# Substitutions in a nanobody against a DUF3757 domain-containing protein

Target sequence, from a DUF3757 domain-containing protein: MKIEFPAKAAILLSGMLALTAAQAKDPVHSCPVKSTIKQMQKSDGRIEYQAKDSGATWHGESMRGNLSDLAGVRFLEAYLIEGDTRAVCDYVNEAVGIRMSLKLKSPAVPITGWKAEKQPGNGAAYPRCTNEPQDCKFRASSELRVANKT

Starting nanobody (VHH): EVQLLESGGGEVQPGGSLRLSCAASGFTFFILYMSWYRQAPGKQREWVSTIIFDFFPDYAESVKGRFTISRDNAKNTLYLQMSSLRAEDTAVYYCATVVVKVRGGKIELPEYWGQGTLVTVKP

Backbone model:
Amino acid sequence: MKIEFPAKAAILLSGMLALTAAQAKDPVHSCPVKSTIKQMQKSDGRIEYQAKDSGATWHGESMRGNLSDLAGVRFLEAYLIEGDTRAVCDYVNEAVGIRMSLKLKSPAVPITGWKAEKQPGNGAAYPRCTNEPQDCKFRASSELRVANKT
Amino acid sequence: EVQLLESGGGEVQPGGSLRLSCAASGFTFFILYMSWYRQAPGKQREWVSTIIFDFFPDYAESVKGRFTISRDNAKNTLYLQMSSLRAEDTAVYYCATVVVKVRGGKIELPEYWGQGTLVTVKP
Repeated sequence: MKIEFPAKAAILLSGMLALTAAQAKDPVHSCPVKSTIKQMQKSDGRIEYQAKDSGATWHGESMRGNLSDLAGVRFLEAYLIEGDTRAVCDYVNEAVGIRMSLKLKSPAVPITGWKAEKQPGNGAAYPRCTNEPQDCKFRASSELRVANKT
Repeated sequence: EVQLLESGGGEVQPGGSLRLSCAASGFTFFILYMSWYRQAPGKQREWVSTIIFDFFPDYAESVKGRFTISRDNAKNTLYLQMSSLRAEDTAVYYCATVVVKVRGGKIELPEYWGQGTLVTVKP
């Protein structure tokens, strides 16, 4: 099945080369692969989780966890929430869940594997990705897109 | 097996407030989502609010600013604080949860529902 482009495609291709170069400056992020997540147990019993990704630091926290929890969880899914300005990556098993999040300065642009759908027990529809964590890729949106809509 | 019991429903005047509770018991599974739904007579069940783990609450547009979802992890209890109640808020309110199960190496996300609690906002 062919995908038809509008008559402005030729103009957009010339303008898209300039726009693609400007948008190519935005970093690409993905959910942390579990082996890159670092744990730190705090003096008050909390466990903090951190992972670095393309110049950003993902953060997570557990108030009632064990250091063994990270080894026992598997990636479940990622979401873009808060108007796509927060990315969330959830790692779970039957006993525990670990949530890593990244706050963005502007709405993310999903790259591949993302669908806006509702899921059981959650009536909100968010961009959602259930691939492998490294395949749940998004780009921080340009300043122009945020300024245009807010 | 997760068992959910709602309470706190009743009759209230327009503009009034109620606090609904949902006690979760009988679980050895991680609870991924906890949500409130409601169903008015003759209408489809509609989503009201969800809290994922105990972070990031979200709400249907019709209840934003009036309803607040919260969770007490120590008591495994979900709450819905309702204020500025209106006649269109009259419904049976249901608690629902999604848990994580692993079966044959696969993650499954079964959902469980409570019996509901009736909220009536007088005309």

Residues are numbered sequentially along each chain, without an antibody numbering scheme. All structures and effects below were computed rather than measured, and real binding may differ.

The site lay mainly on the target's strands and the loop around its Glu94, mixing nonpolar residues (Leu76, Val92) with charged ones (Arg74, Glu77, Arg99). The starting binder reached it through CDR1 (Phe30, Leu32, Tyr33), CDR2 (Ile52, Phe53, Phe56, Asp58) and CDR3 (Val100, Val102, Gly105, Ile107). Each mutant was made from and compared with the reference, the best design so far.

## Val100→Gln and Leu109→Ala

This form of the binder was predicted to grip the target far less tightly. In CDR3, Val100 had rested against target Val92, Asn93 and Glu94, while Leu109 had no regular partner. The mutant could not be placed reliably. A longer, polar glutamine may have suited the valine's niche poorly, though the alanine could also have contributed.

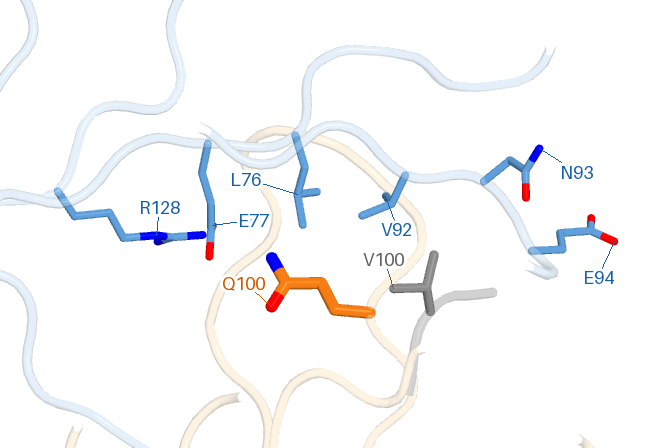
Val100→Gln, with the old side chain gray, the new one orange and target residues, including Val92, Asn93 and Glu94, blue. Here and below, any dashes link polar atoms that lie close in one sampled model; the text follows the consensus of the predictions, so the two can differ.

## Thr28→Lys and Val102→Lys

Once both lysines were in the sequence, predicted affinity was much lower. Thr28 in CDR1 had made no lasting contact, but Val102 in CDR3 had lain against target Glu94 and formed a backbone hydrogen bond to it. No dependable binding arrangement emerged, so a nearby glutamate was apparently not enough to make these positive charges useful.

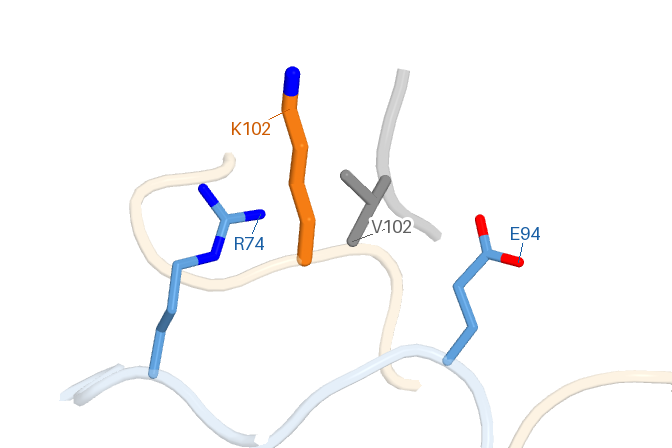
Val102→Lys laid onto the reference pose, with target Arg74 and Glu94.

## Val100→Arg and Gly105→Asp

The prediction for this CDR3 pair on the target: probable impairment. The binder shifted, and Arg100 left the valine's niche to form a salt bridge with target Glu77 and a hydrogen bond with Tyr79, close to the like-charged Arg128. Asp105 lacked the glycine's backbone hydrogen bond to target Arg74, and binder Phe30 lost its backbone bond to target Glu94. The new contacts, including some from CDR2, seemed not to repay those losses.

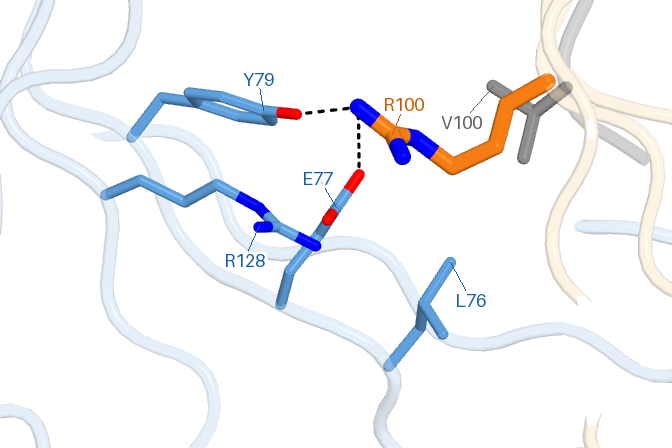
Val100→Arg with the old binder laid onto the new pose, beside target Leu76, Glu77, Tyr79 and Arg128.

## Phe30→Glu and Leu32→Ile

For this CDR1 mutant, computed affinity declined sharply. Phe30 had covered target Val92, Ala95, Val96 and Gly97, and Leu32 had met target Leu76. The mutant's position was uncertain. Putting a carboxylate on that nonpolar patch was a plausible cost, although isoleucine's different branching may also have mattered.

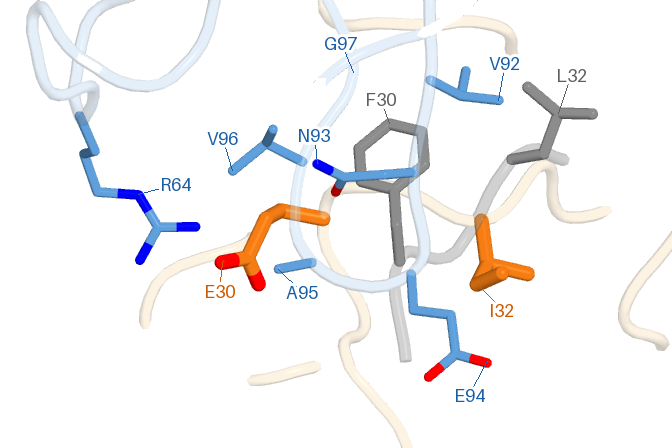
Phe30→Glu and Leu32→Ile laid onto the reference pose, with target Arg64 and Val92 through Gly97.

## Phe56→Tyr and Val102→Ile

Introducing these substitutions gave an improvement in predicted binding. In CDR3, Ile102 kept the valine's interactions with target Glu94 and also reached Asn93, plausibly through its extra carbon. In CDR2, Tyr56 stayed against target Arg99 but gave up Ile81, Arg86 and Val88. Elsewhere, binder Thr50 gained a hydrogen bond to the backbone of target Gly121, and binder Val98 met target Pro120. Neither substitution could be credited alone, and both entered the reference.

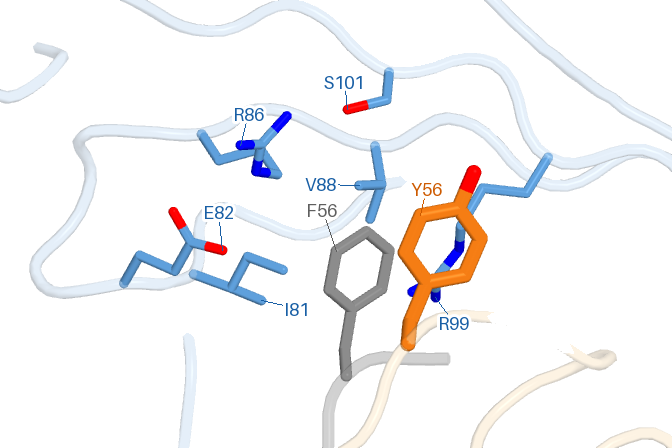
Phe56→Tyr among target Ile81, Glu82, Arg86, Val88 and Arg99.

## Val100→Leu, Ile107→Arg and Leu109→Phe

This CDR3 mutant was modelled as holding the target much less tightly. Leu100 lost the valine's contacts, Arg107 only grazed target Leu76 where isoleucine had leaned on both Arg74 and Leu76, and Phe109 found no partner. The binder moved, losing hydrogen bonds to the target backbone at Glu94 and Gly121. Extra bulk at 100, or a positive charge near target Arg74, may have displaced it.

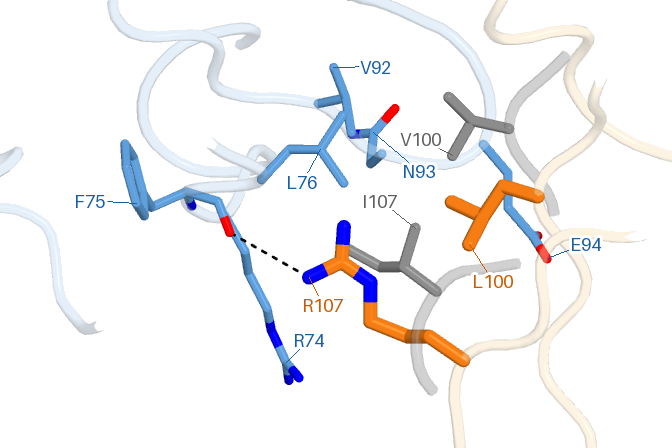
Ile107→Arg and Val100→Leu, with target Arg74 through Leu76 and Val92 through Glu94.

## Tyr33→Pro and Val100→Ala

With this pair in the sequence, expected affinity was far lower. Tyr33 in CDR1 had hydrogen-bonded to target Glu77 and Gln119 and touched Pro120. Proline has no hydroxyl for such bonds and constrains the backbone, while alanine would fill less of the valine's niche. Either could explain why no convincing complex emerged.

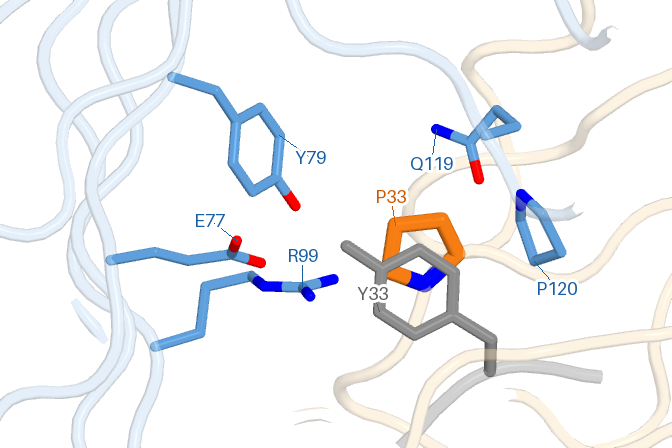
Tyr33→Pro beside target Glu77, Tyr79, Gln119 and Pro120.

## Gly104→Ser and Glu111→Lys

The computed effect of this CDR3 pair: probable improvement. Position 104 had no consistent target partner before or after, and position 111 only brushed target Gly121 with either side chain. The contacts did not explain the gain. Both substitutions were carried into the reference.

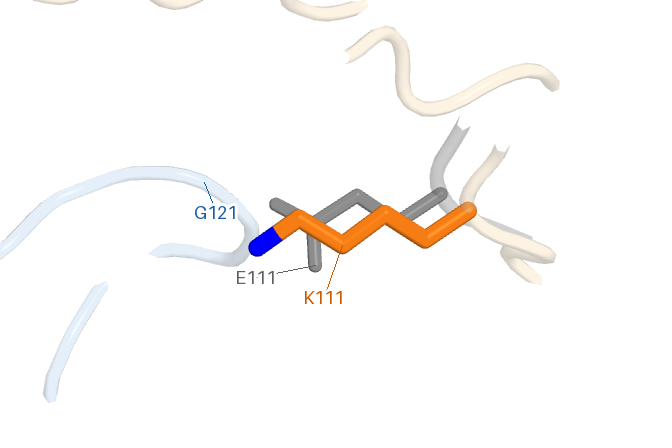
Glu111→Lys with target Gly121.

## Phe30→Asn and Tyr33→Met

For this CDR1 mutant, predicted affinity fell steeply. Asn30 hydrogen-bonded to the backbone of target Glu94 but no longer covered Val96 and Gly97. Met33 still touched target Pro120, without the tyrosine's hydrogen bonds to Glu77 and Gln119. Binder Ser35, Phe53 and Val100 also lost contacts, suggesting that one or both rings had helped seat the wider interface.

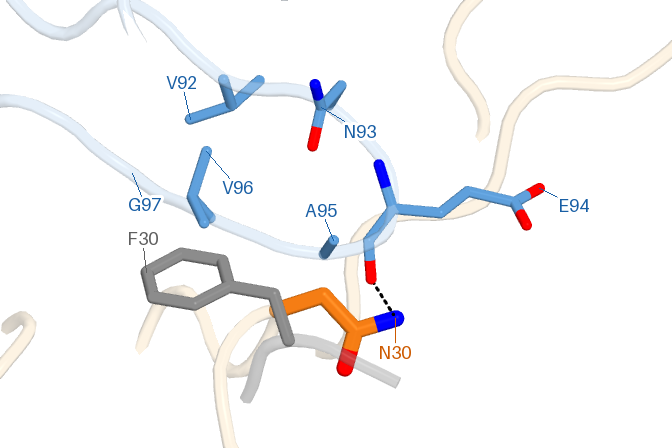
Phe30→Asn beside target Val92 through Gly97.

## Phe55→Gly, Val99→Pro and Lys101→Arg

Introducing this trio brought a large decline in modelled binding. Phe55 in CDR2 had touched target Met63. In CDR3, Val99 had no stable contact and Lys101 only skimmed target Glu94. These sparse contacts hardly explained why the mutant could not be placed, but proline may have distorted the backbone next to binder Val100.

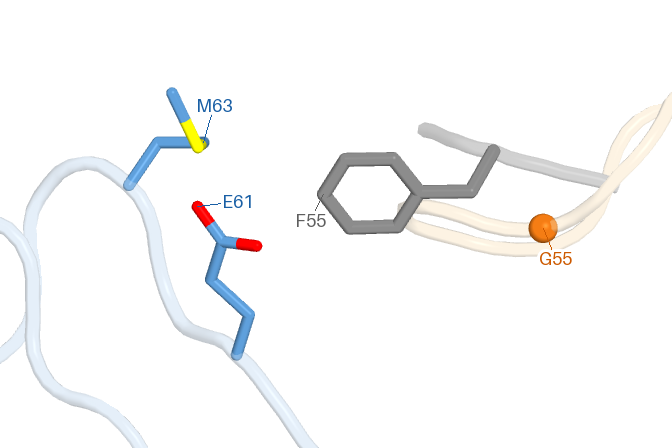
Phe55→Gly laid onto the reference pose, with target Glu61 and Met63.

## Phe30→Met and Val100→Asn

This form was expected to grip the target far more weakly. Binder Phe30 and Val100 had together covered the target stretch from Val92 to Gly97, and without them no trustworthy pose appeared. Methionine is nonpolar but lacks a flat ring, and asparagine is near valine's size but polar, so both shape and polarity may have mattered.

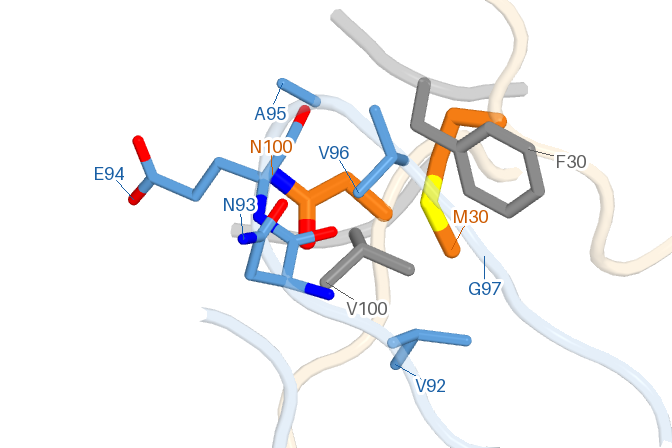
Phe30→Met and Val100→Asn around target Val92 through Gly97.

## Phe30→Ile and Val100→Gln

Once these substitutions were present, computed affinity was much lower. They altered the same contacts around the target's Glu94 loop, and the binder's placement was unresolved. Branched isoleucine may have been a poor stand-in for a ring, but Gln100 had appeared in an earlier weakened mutant, so the blame could not be divided.

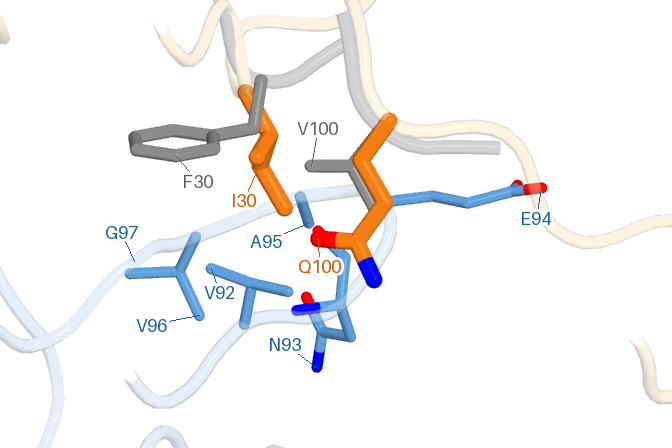
Phe30→Ile and Val100→Gln laid onto the reference pose, with target Val92 through Gly97.

## Asp58→Gln and Ile102→Arg

The forecast for this pair on the target: probable impairment, and a large one. In CDR2, Gln58 lost the aspartate's hydrogen bond to target Tyr126. Arg102 kept its hold on target Glu94 but brought a positive charge close to target Arg74. Repulsion there could explain why binder Gly105 lost its bond to that arginine and binder Ile107 left target Leu76.

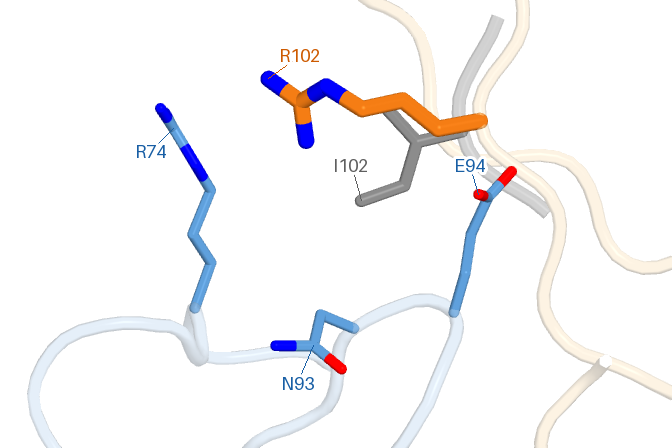
Ile102→Arg with target Arg74, Asn93 and Glu94.

## Ile52→Phe, Phe55→Gly and Pro110→Leu

For this mutant, predicted affinity improved. In CDR2, Ile52 had scarcely reached the target, whereas Phe52 lay against target Tyr79. Gly55 gave up target Met63, and position 110 in CDR3 remained without a steady partner. Binder Asp54 gained a salt bridge with target Arg99, while binder Tyr56 exchanged that arginine for target Glu82. Aromatic packing and a more flexible CDR2 may both have helped, though neither was isolated. All three substitutions joined the reference.

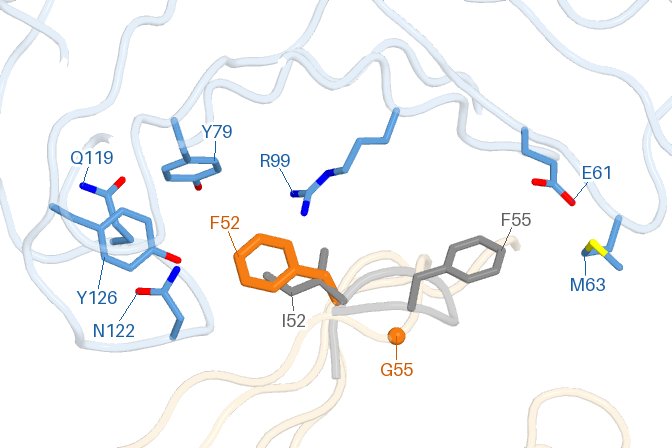
Ile52→Phe and Phe55→Gly, with target residues including Met63, Tyr79 and Arg99.

## Asp54→Tyr and Gly105→Glu

Introducing this pair produced a decline in expected binding. Tyr54 traded the salt bridge with target Arg99 for contacts with Ser62 and Met63, while Glu105 kept the backbone bond to target Arg74. Binder Leu32, Phe52 and Phe53 lost target Leu76, Tyr79 and Asp90, respectively, which suggested that the salt bridge had helped position the binder.

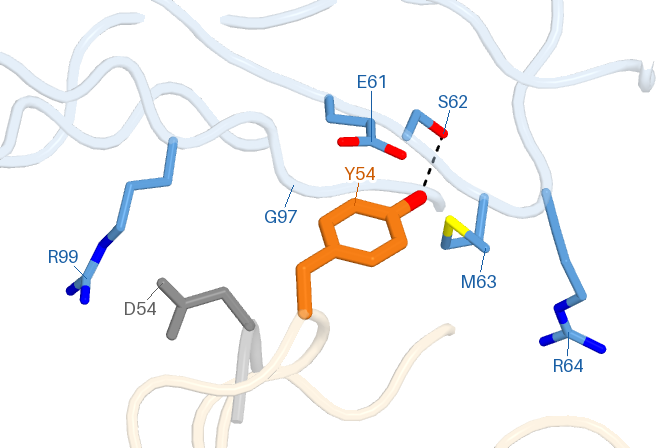
Asp54→Tyr with target Glu61 through Arg64, Gly97 and Arg99.

## Tyr56→Asn and Asp58→Leu

This CDR2 mutant was predicted to hold the target less tightly. Tyr56 had rested on target Ile81 and Glu82, but the shorter asparagine only grazed Arg99. Leu58 still met target Tyr126, while binder Tyr33 and Thr50 lost target Gly121 and Asn122, respectively. Reduced packing was a likely cause.

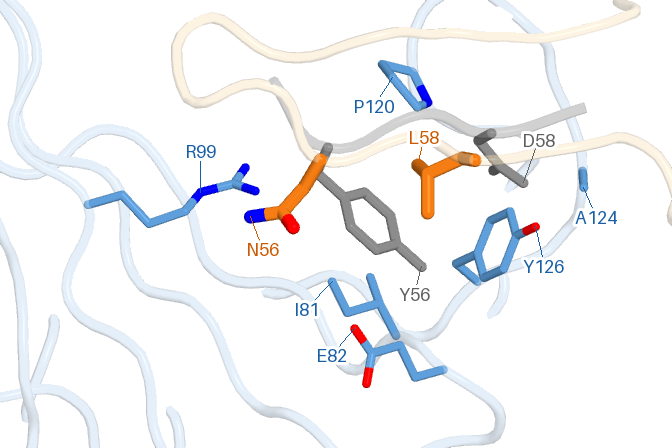
Tyr56→Asn and Asp58→Leu, with target residues including Ile81, Glu82, Arg99 and Tyr126.

## Phe52→Leu and Lys101→Arg

With these substitutions in place, modelled affinity was about unchanged. Leu52 contacted target Arg99 instead of Tyr79, and Arg101 touched target Glu94 more lightly than lysine had. Binder Phe53 and Asp54 lost some packing, but binder Phe29 and Phe30 gained packing against target Glu94, and binder Tyr56 hydrogen-bonded to target Glu82. The exchanges appeared to cancel, and the reference was kept.

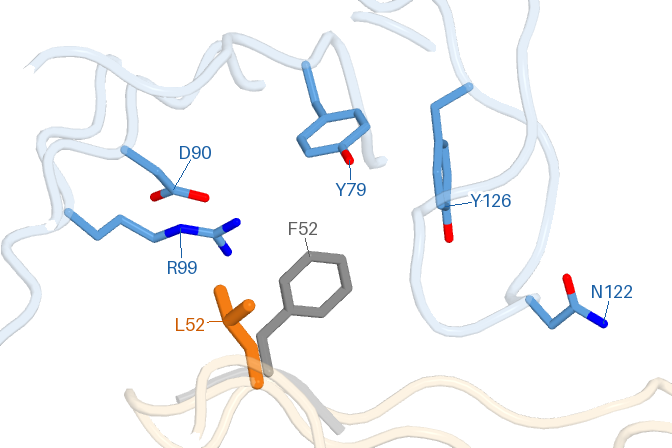
Phe52→Leu with target residues including Tyr79, Asp90 and Arg99.

## The final design

The best design carried Ile52→Phe, Phe55→Gly, Phe56→Tyr, Val102→Ile, Gly104→Ser, Pro110→Leu and Glu111→Lys. It was predicted to bind far better than the starting nanobody, through a confidently modelled interface.

Final sequence: EVQLLESGGGEVQPGGSLRLSCAASGFTFFILYMSWYRQAPGKQREWVSTIFFDGYPDYAESVKGRFTISRDNAKNTLYLQMSSLRAEDTAVYYCATVVVKIRSGKIELLKYWGQGTLVTVKP

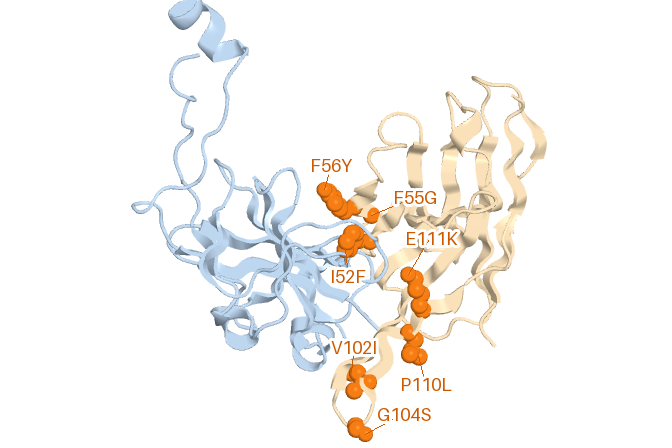
The whole final complex, with the target pale blue, the binder pale orange and side chains that differ from the start as orange spheres.

## What this target wants from a binder

The predictions favored nonpolar side chains around target Val92 through Gly97: phenylalanine at binder position 30, compact valine at 100 and isoleucine at 102, supported by backbone hydrogen bonds to target Glu94. Every mutant that replaced Phe30 or Val100 fared worse, although each carried more than one substitution. Nearby, the preferred design kept aliphatic Leu32 and Ile107 against target Leu76, and Tyr33 hydrogen-bonded to target Glu77.

In CDR2, the predictions favored Phe53 and an acidic Asp54 against target Arg99, with an aromatic residue at 56 near target Ile81. Position 52 appeared to accept phenylalanine or leucine, and 55 needed no ring. Binder Ser35, Thr50 and framework Trp47 held the target's Gly121 to Ala124 loop, but were never varied.

With the same caution about combined substitutions, the predictions argued against polar residues at binder positions 30 and 100, a change of size at 100, positive charges at 102 or 107 near target Arg74, and proline at binder positions 33 or 99.